# Side-chain changes in a minibinder against a Thermoprotei GINS protein

The target was a GINS subunit domain-containing protein from Thermoprotei.

Target sequence: MESVMVAMELAKTVIVADALLPVKVLKDVRASLPGRVGDLVLRRGAKLELPLREALPLLRKGLVAVDPSRLYTLQELNKIRWIESRDPQMIQKLDEHFYLKARLTLAHLEKEEGVSGYRLEVAKALIIDIVKLRLQKVVRSVTANPEPNRDFMEKLTWEERALYVKLCDLVNSWYRSMLEFIEEGDVLGGSPA

Starting binder: MNEYREELEKKIEKLLKIYDQEPEVEYPGDSEESKEKAKEGKEEFKKVQRENKEISEERLKNL

Predicted starting complex, target first:
């Protein structure tokens, strides 16, 4: 139920519609779905990845469930954090939907251990550290050069790309305003621009 | 940056075309229960498609 709720919240964003969700098939179903070549044929017990836009209705009807064996372990999250912490000058490439999978991992741990479980608390702390470390690198990249860099963007999650682009736009706009004032500004009144 | 916005627009337009199409769902068997479940499955896909279409249209306006 909680994993379905997380998936439902995220399915409302355009960008996550094509995110591949690891599922286990609970009941046989065959569907001819828009945007898919051929029929989707699901056999009970099968494990596969489905785009979230296809998986969400199946989750709501109880035909599939999120496959917990494909979520993050604490060891994997700790390794990601460790790599991110070791080099302040380079950002590690993460899957575009890393935070979706991280949120599903937290939902799974909460289901197994409850809201105060040790593994849940450790996973939250690791993910928050990852967010903070990567935020510093995004901001550093923007201040070093506010022109968006494609290679840097390819290493970011979609959430981080959205932030990066907005920060670049904001910093560039601010800088242009400052240059216009410094070069042409009239301190005591307006002059034609 | 214009490439980023253009790529996002293309993704949204593709999704809008997908959300306008009719899904079909089947369950194994010829029972009345299987037929009713197929109707319910189709309606759930249509509901999700309608919800996602509204979000996609709003996002396109805000590009």
């Amino acid at each position: 139920m909680e994993s379905v709720m997380v998936a439902m919240e995220l399915a409302k964003t355009v960008i996550v519609a094509d995110a591949l969700l690891p599922v286990k098939v609970l009941k046989d179903v065959r569907a001819s779905l828009p945007g898919r070549v051929g029929d989707l044929v699901l056999r009970r017990g099968a494990k596969l990845e489905l785009p979230l836009r296809e998986a969400l209705p199946l989750l709501r009807k109880g035909l599939v469930a999120v496959d917990p064996s494909r979520l993050y372990t604490l060891q994997e999250l700790n390794k990601i954090r460790w790599i991110e912490s070791r080099d302040p000058q380079m950002i590690q490439k993460l899957d575009e939907h890393f935070y979706l999978k991280a949120r599903l991992t937290l939902a799974h741990l909460e289901k197994e251990e409850g809201v105060s479980g040790y593994r849940l608390e450790v996973a939250k702390a690791l993910i928050i550290d990852i967010v903070k470390l990567r935020l510093q690198k995004v901001v550093r990249s923007v201040t070093a050069n506010p022109e968006p860099n494609r290679d840097f963007m390819e290493k970011l999650t979609w959430e981080e790309r959205a932030l990066y682009v907005k920060l670049c736009d904001l910093v560039n706009s601010w800088y242009r305003s400052m240059l216009e004032f410094i070069e042409e500004g009239d301190v005591l009144g307006g002059s034609p621009a | 940056m214009n490439e980023y916005r253009e790529e996002l627009e293309k993704k949204i337009e593709k999704l809008l075309k997908i959300y306008d199409q009719e899904p079909e769902v089947e369950y194994p068997g010829d029972s009345e229960e299987s037929k009713e479940k197929a109707k319910e499955g189709k309606e759930e896909f249509k509901k999700v498609q309608r919800e996602n279409k509204e979000i996609s249209e709003e996002r396109l306006k805000n590009l």

Every structure and binding outcome described here was predicted by computation, and none was measured.

## F45->W

In the binder's second helix, F45 lay against target residues L33, E54, P57 and L58. The tryptophan mutant was predicted to bind worse and could not be placed reliably on the target. The larger indole may have been too bulky for this mostly nonpolar patch. The starting sequence remained the working design.

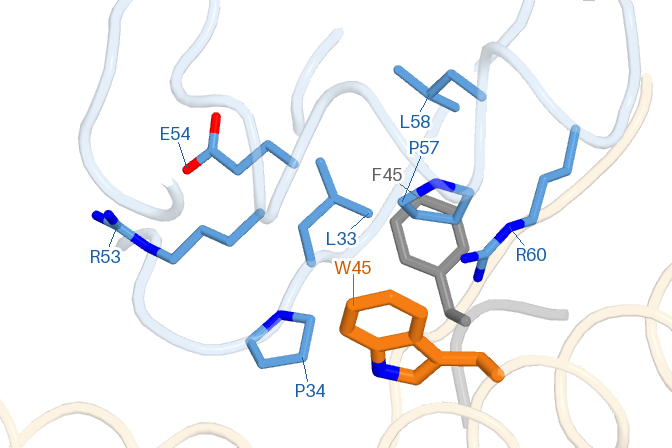
F45->W, with the old side chain in gray, the new one in orange and target residues L33, P34, R53, E54, P57, L58 and R60 in blue. In every panel, a dashed line is a polar contact in that particular model; the text goes by what most predictions agree on, which may be fewer bonds.

## Y27->H and P28->Y

These binder loop residues met the target side by side, Y27 at its L63 and P28 at its D28. The double mutant was less likely to bind, by the model, and was set aside. No dependable complex emerged. Histidine offers leucine less nonpolar surface, and removing a proline can loosen a loop, so either mutation could have been responsible.

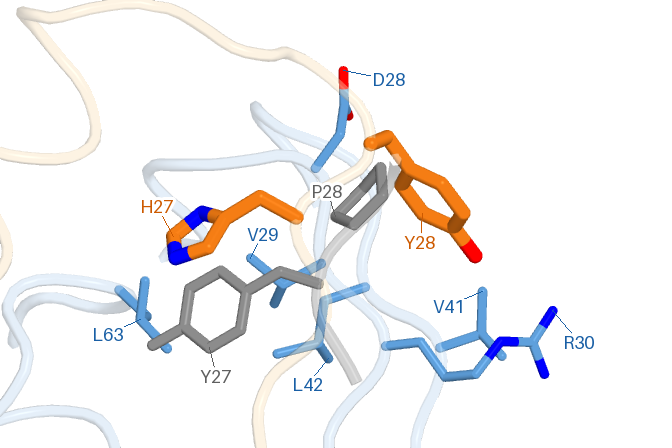
Y27->H and P28->Y near target residues D28, V29, R30, V41, L42 and L63.

## K11->E

K11, in the binder's first helix, only grazed the target's E96. Reversing its charge was predicted to be damaging, so lysine stayed. The mutant's position on the target was uncertain, but repulsion between the two glutamates is a plausible cause.

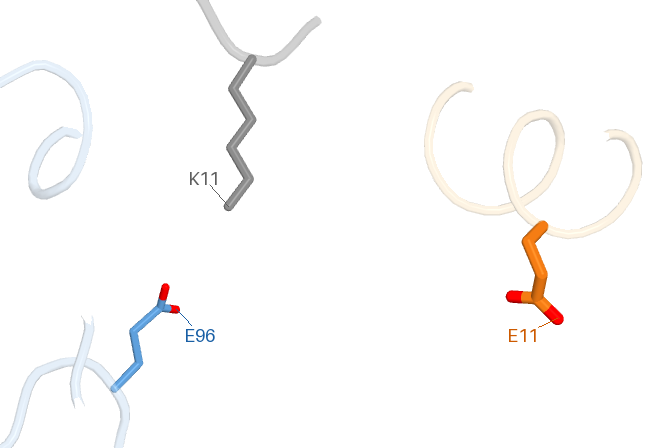
K11->E overlaid on the earlier design's pose, beside target E96.

## I12->V

The next binder residue, I12, rested on the target's V14. With valine there, predicted binding was worse, and the mutation was dropped. The model found no convincing arrangement for the complex. Valine is just one carbon smaller, which suggests that this hydrophobic contact needed the reach of isoleucine.

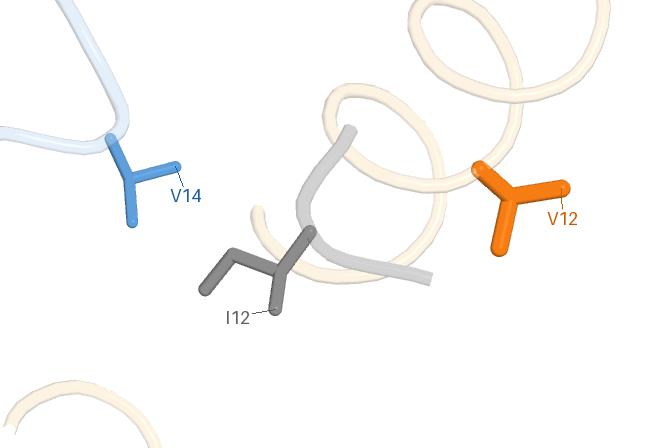
I12->V overlaid on the earlier design's pose, beside target V14.

## Y4->F and V25->M

Y4, early in the first helix, contacted the target's M153 and V165, while V25 in the binder's strand brushed target V29, R30 and A31. Together the mutations were predicted to be advantageous, and this mutant became the working design.

F4 had no consistent partner, whereas M25 extended its light contacts to target L58 and L63. Binder P23 and Y27 gained contacts with target P34 and V29, respectively, although binder L8 left target I15. A closer fit around the strand may explain the gain, but neither mutation was tested alone.

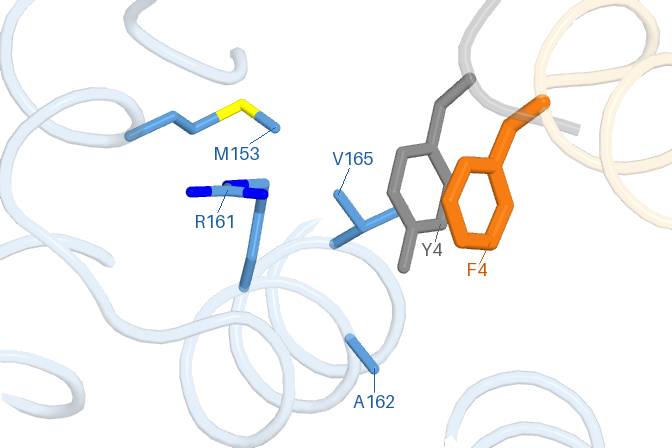
Y4->F with target residues M153, R161, A162 and V165.

## P23->L and E26->D

The binder's loop residue P23 now sat against target P34. Its strand residue E26 lay along target R30, their backbones joined by a hydrogen bond. This mutant was far less likely to bind, by the model, and was discarded without yielding a reliable structure. Proline may have held the approach to the strand in shape, and aspartate generally suits strands less well than glutamate. Either change could have disturbed the backbone pairing.

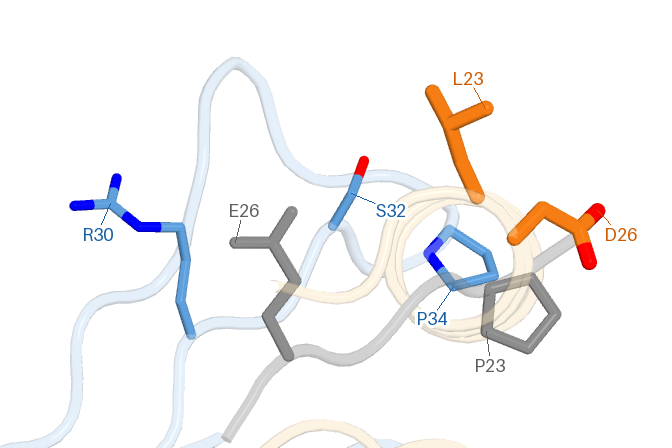
P23->L and E26->D overlaid on the earlier design's pose, with target R30, S32 and P34.

## G41->F, V48->I and E51->H

Along the binder's second helix, G41 scarcely reached target K61, V48 touched target P57 and R60, and E51 formed a salt bridge with that same arginine. The triple mutant was predicted to bind better and was carried forward.

F41 nestled among target L33, P57, L58, K61 and L63. I48 contacted target L56 and P57, while H51 gave up the salt bridge and only skimmed target K12. Contacts also formed elsewhere, including binder M25 with target V29 and binder Q49 with target P34. Covering a hydrophobic patch that glycine had left open is an attractive explanation, though the three contributions were not separated.

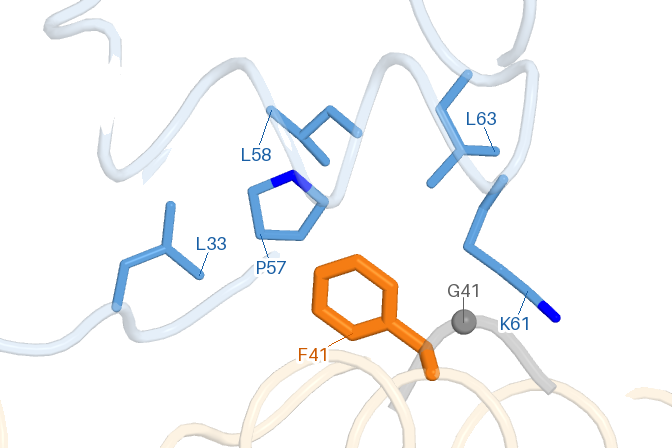
G41->F among target residues L33, P57, L58, K61 and L63.

## R59->I

Near the end of the second helix, binder R59 leaned on target V14. Isoleucine made binding more likely, by the model, and entered the working design. I59 touched both L10 and V14 of the target, and binder I55 moved from target K12 to L10. A branched hydrocarbon probably matched this nonpolar helix face better than a long, charged side chain.

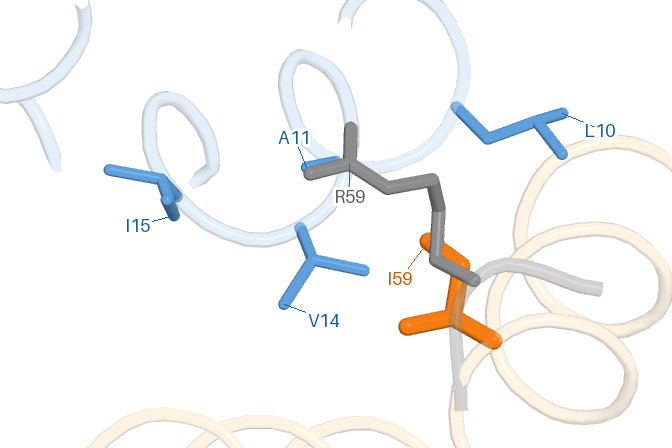
R59->I facing target residues L10, A11, V14 and I15.

## H51->E and S56->L

In the same binder helix, H51 had no lasting target contact and S56 lightly touched target V14. The pair of mutations was predicted to be damaging and was not kept. E51 found no partner. L56 settled on target V14, but binder I59 lost its contact there, so the leucine may merely have displaced a useful neighbor.

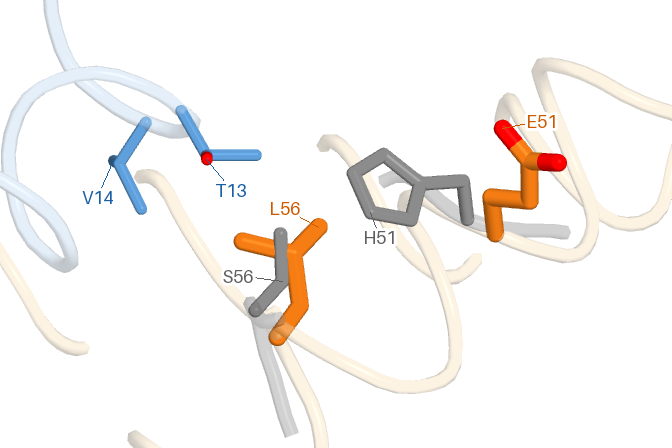
H51->E and S56->L with target residues T13 and V14.

## E40->Y

Binder E40, also in the second helix, made only glancing contact with target K61. The tyrosine mutant was predicted to bind worse, and glutamate was retained. The ring did lie against the lysine, but binder F41 lost target L33 and binder E44 lost its salt bridge to target R60. An acid probably suited this basic edge better than a bulky aromatic group.

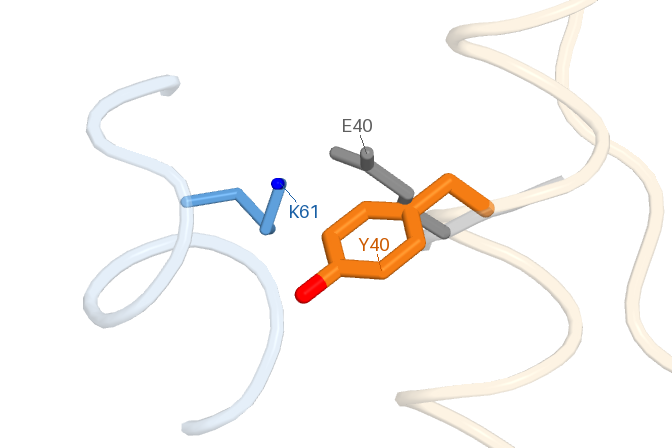
E40->Y beside target K61.

## F45->A, H51->E and S56->L

This mutant combined the earlier pair, at the unengaged H51 and at S56 beside target V14, with removal of the binder's F45 ring, which touched target L33, P34 and P57. Predicted binding was about the same, and the working design stood.

A45 kept only target P57, L56 again met target V14, and E51 remained free. Binder I48 gained target L56. Since the pair alone had been unfavorable, F45->A appeared to offset its cost, perhaps by relieving crowding near the binder's F41.

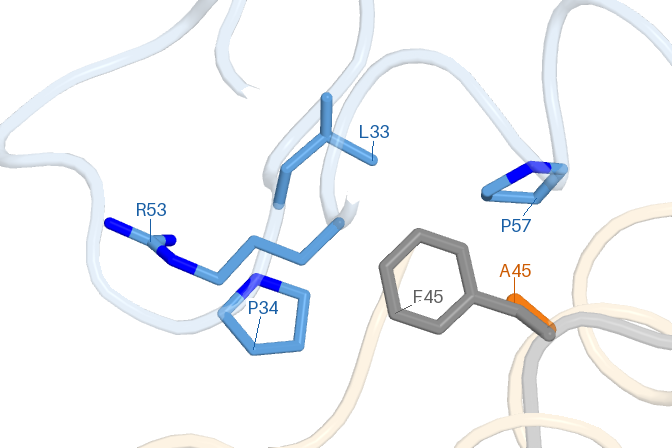
F45->A with target residues L33, P34, R53 and P57.

## E36->K

E36, early in the binder's second helix, had no steady partner on the target. The charge reversal was predicted to be tolerated, with no clear gain, and was not adopted. K36 was equally unengaged, as would be expected of a position facing solvent.

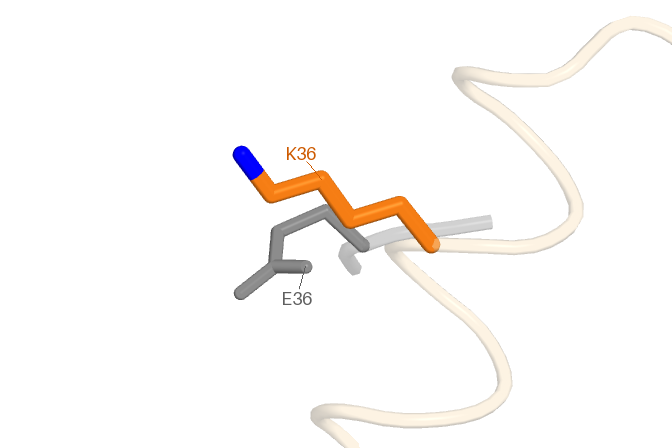
E36->K, with no target residue close enough to be drawn.

## S34->A and F45->A

Binder S34, in the second helix, made no persistent target contact, while F45 still covered target L33, P34 and P57. With alanine at both positions, the mutant was predicted to bind better and became the working design.

A34 stayed out of the interface and A45 touched only target P57. However, binder M25 gained target L63, binder E26 formed a salt bridge with target R30, and binder E44 lay closer along target R60. With F41 already on this patch, a small residue at 45 may have let the binder settle. That reading agrees with the earlier alanine and tryptophan mutants, though A34 could also have helped by favoring the helix.

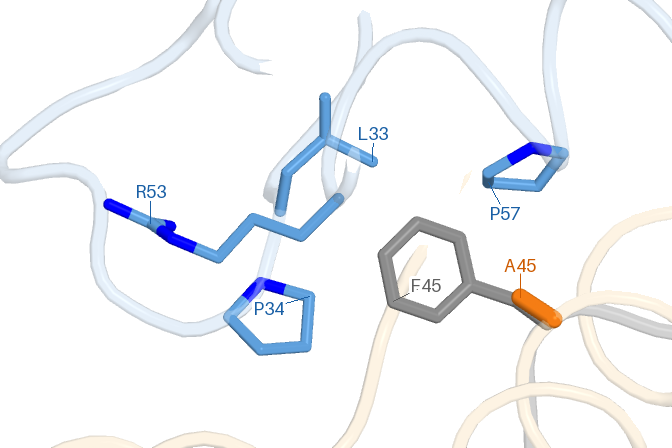
F45->A opposite target residues L33, P34, R53 and P57.

## F4->Y and I48->V

Both mutations restored starting residues. By now, binder F4 contacted target R161, A162 and V165, and binder I48 spanned target L56, P57 and R60. The model rated the mutant less likely to bind, so neither reversion was kept. Y4 returned to target M153 and V165, and V48 reached only target R60. The added hydroxyl may have redirected the ring, and the shorter valine covered less surface, but their shares in the loss are unknown.

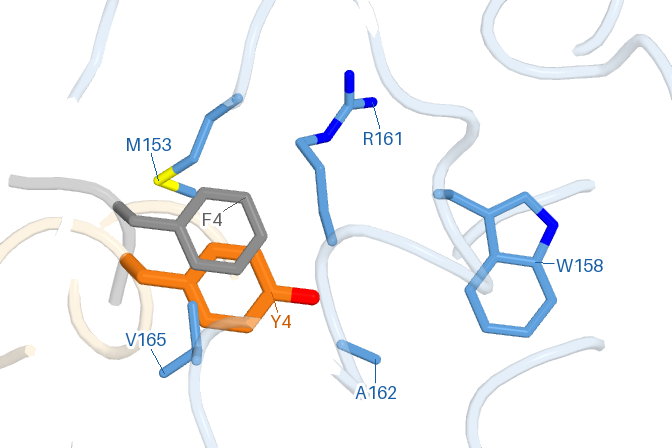
F4->Y with target residues M153, W158, R161, A162 and V165.

## F41->L and I48->V

Binder F41 occupied the patch formed by target L33, P57, L58, K61 and L63, with I48 nearby on target L56, P57 and R60. Shrinking both was predicted to be damaging, and the working design was unchanged. L41 no longer reached target L33, and V48 kept only target L56. Binder Q21 also lost a hydrogen bond to the backbone of target G35. Together, the smaller side chains probably filled the surface less completely.

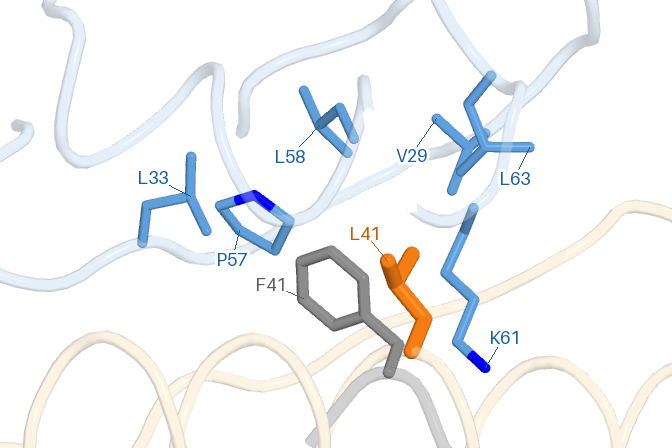
F41->L among target residues V29, L33, P57, L58, K61 and L63.

## M25->R and Y27->V

M25 in the binder's strand touched target V29, A31 and L63, and Y27 in the following loop shared target V29 and L63. The mutant was predicted to bind far worse and was rejected. It gave no trustworthy complex. Placing a charge among these nonpolar residues while removing an aromatic ring would plausibly undo the packing beside the strand.

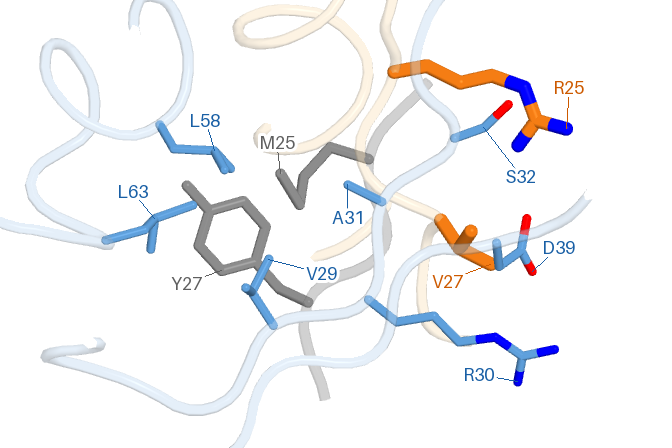
M25->R and Y27->V with target residues including V29, R30, A31, L58 and L63.

## F4->I and E40->W

Binder F4 rested on target R161, A162 and V165, while binder E40 now formed a salt bridge with target K61. These mutations were predicted to be severely damaging and were not retained. The model could not settle on a binding position. Isoleucine lacks the flat face of phenylalanine, and tryptophan cannot make the salt bridge, so either or both may have mattered.

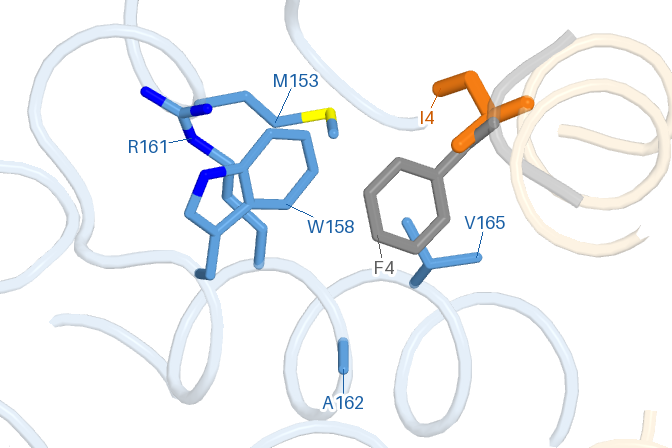
F4->I overlaid on the earlier design's pose, with target M153, W158, R161, A162 and V165.

## The resulting design and what the predictions favored

The best design carried Y4->F, V25->M, S34->A, G41->F, F45->A, V48->I, E51->H and R59->I. It was predicted to bind far better than the starting binder, with a confidently modelled interface.

Final sequence: MNEFREELEKKIEKLLKIYDQEPEMEYPGDSEEAKEKAKEFKEEAKKIQRHNKEISEEILKNL

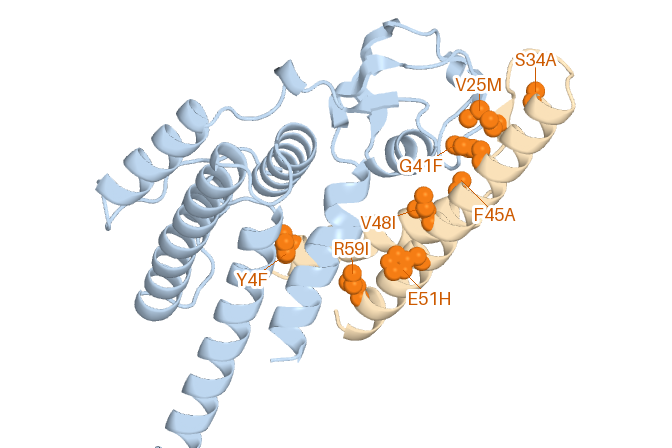
The whole final complex, with the target in pale blue, the binder in pale orange and side chains that differ from the start as orange spheres.

The predictions favored well-fitted hydrophobic cover over the target's V29, L33, P57, L58 and L63. On the binder, that meant an aromatic ring at 41, a small residue at 45 and isoleucine at 48, with methionine at 25 and tyrosine at 27 alongside. Binder E24 and E26 paired their backbones with target S32 and R30, following a proline at binder position 23.

The target's helical surface at L10, V14, I15 and A17 was matched by aliphatic side chains at binder positions 8, 12, 15 and 59, while binder F4 covered target R161, A162 and V165. Complementary charges lined the edges, with binder R5, E26, E40 and E44 meeting target D169, R30, K61 and R60, respectively.

Single mutations argued against tryptophan at binder position 45, an acid at 11, a shorter side chain at 12 and tyrosine at 40. Combined mutations warned, with less certainty about each position, against altering 23 and 26, charging 25, replacing the rings at 4 and 27, shrinking 41 and 48, or crowding 59 from position 56. Overall, the model favored filling open nonpolar surface while preserving the neighboring packing, strand pairing and salt bridges.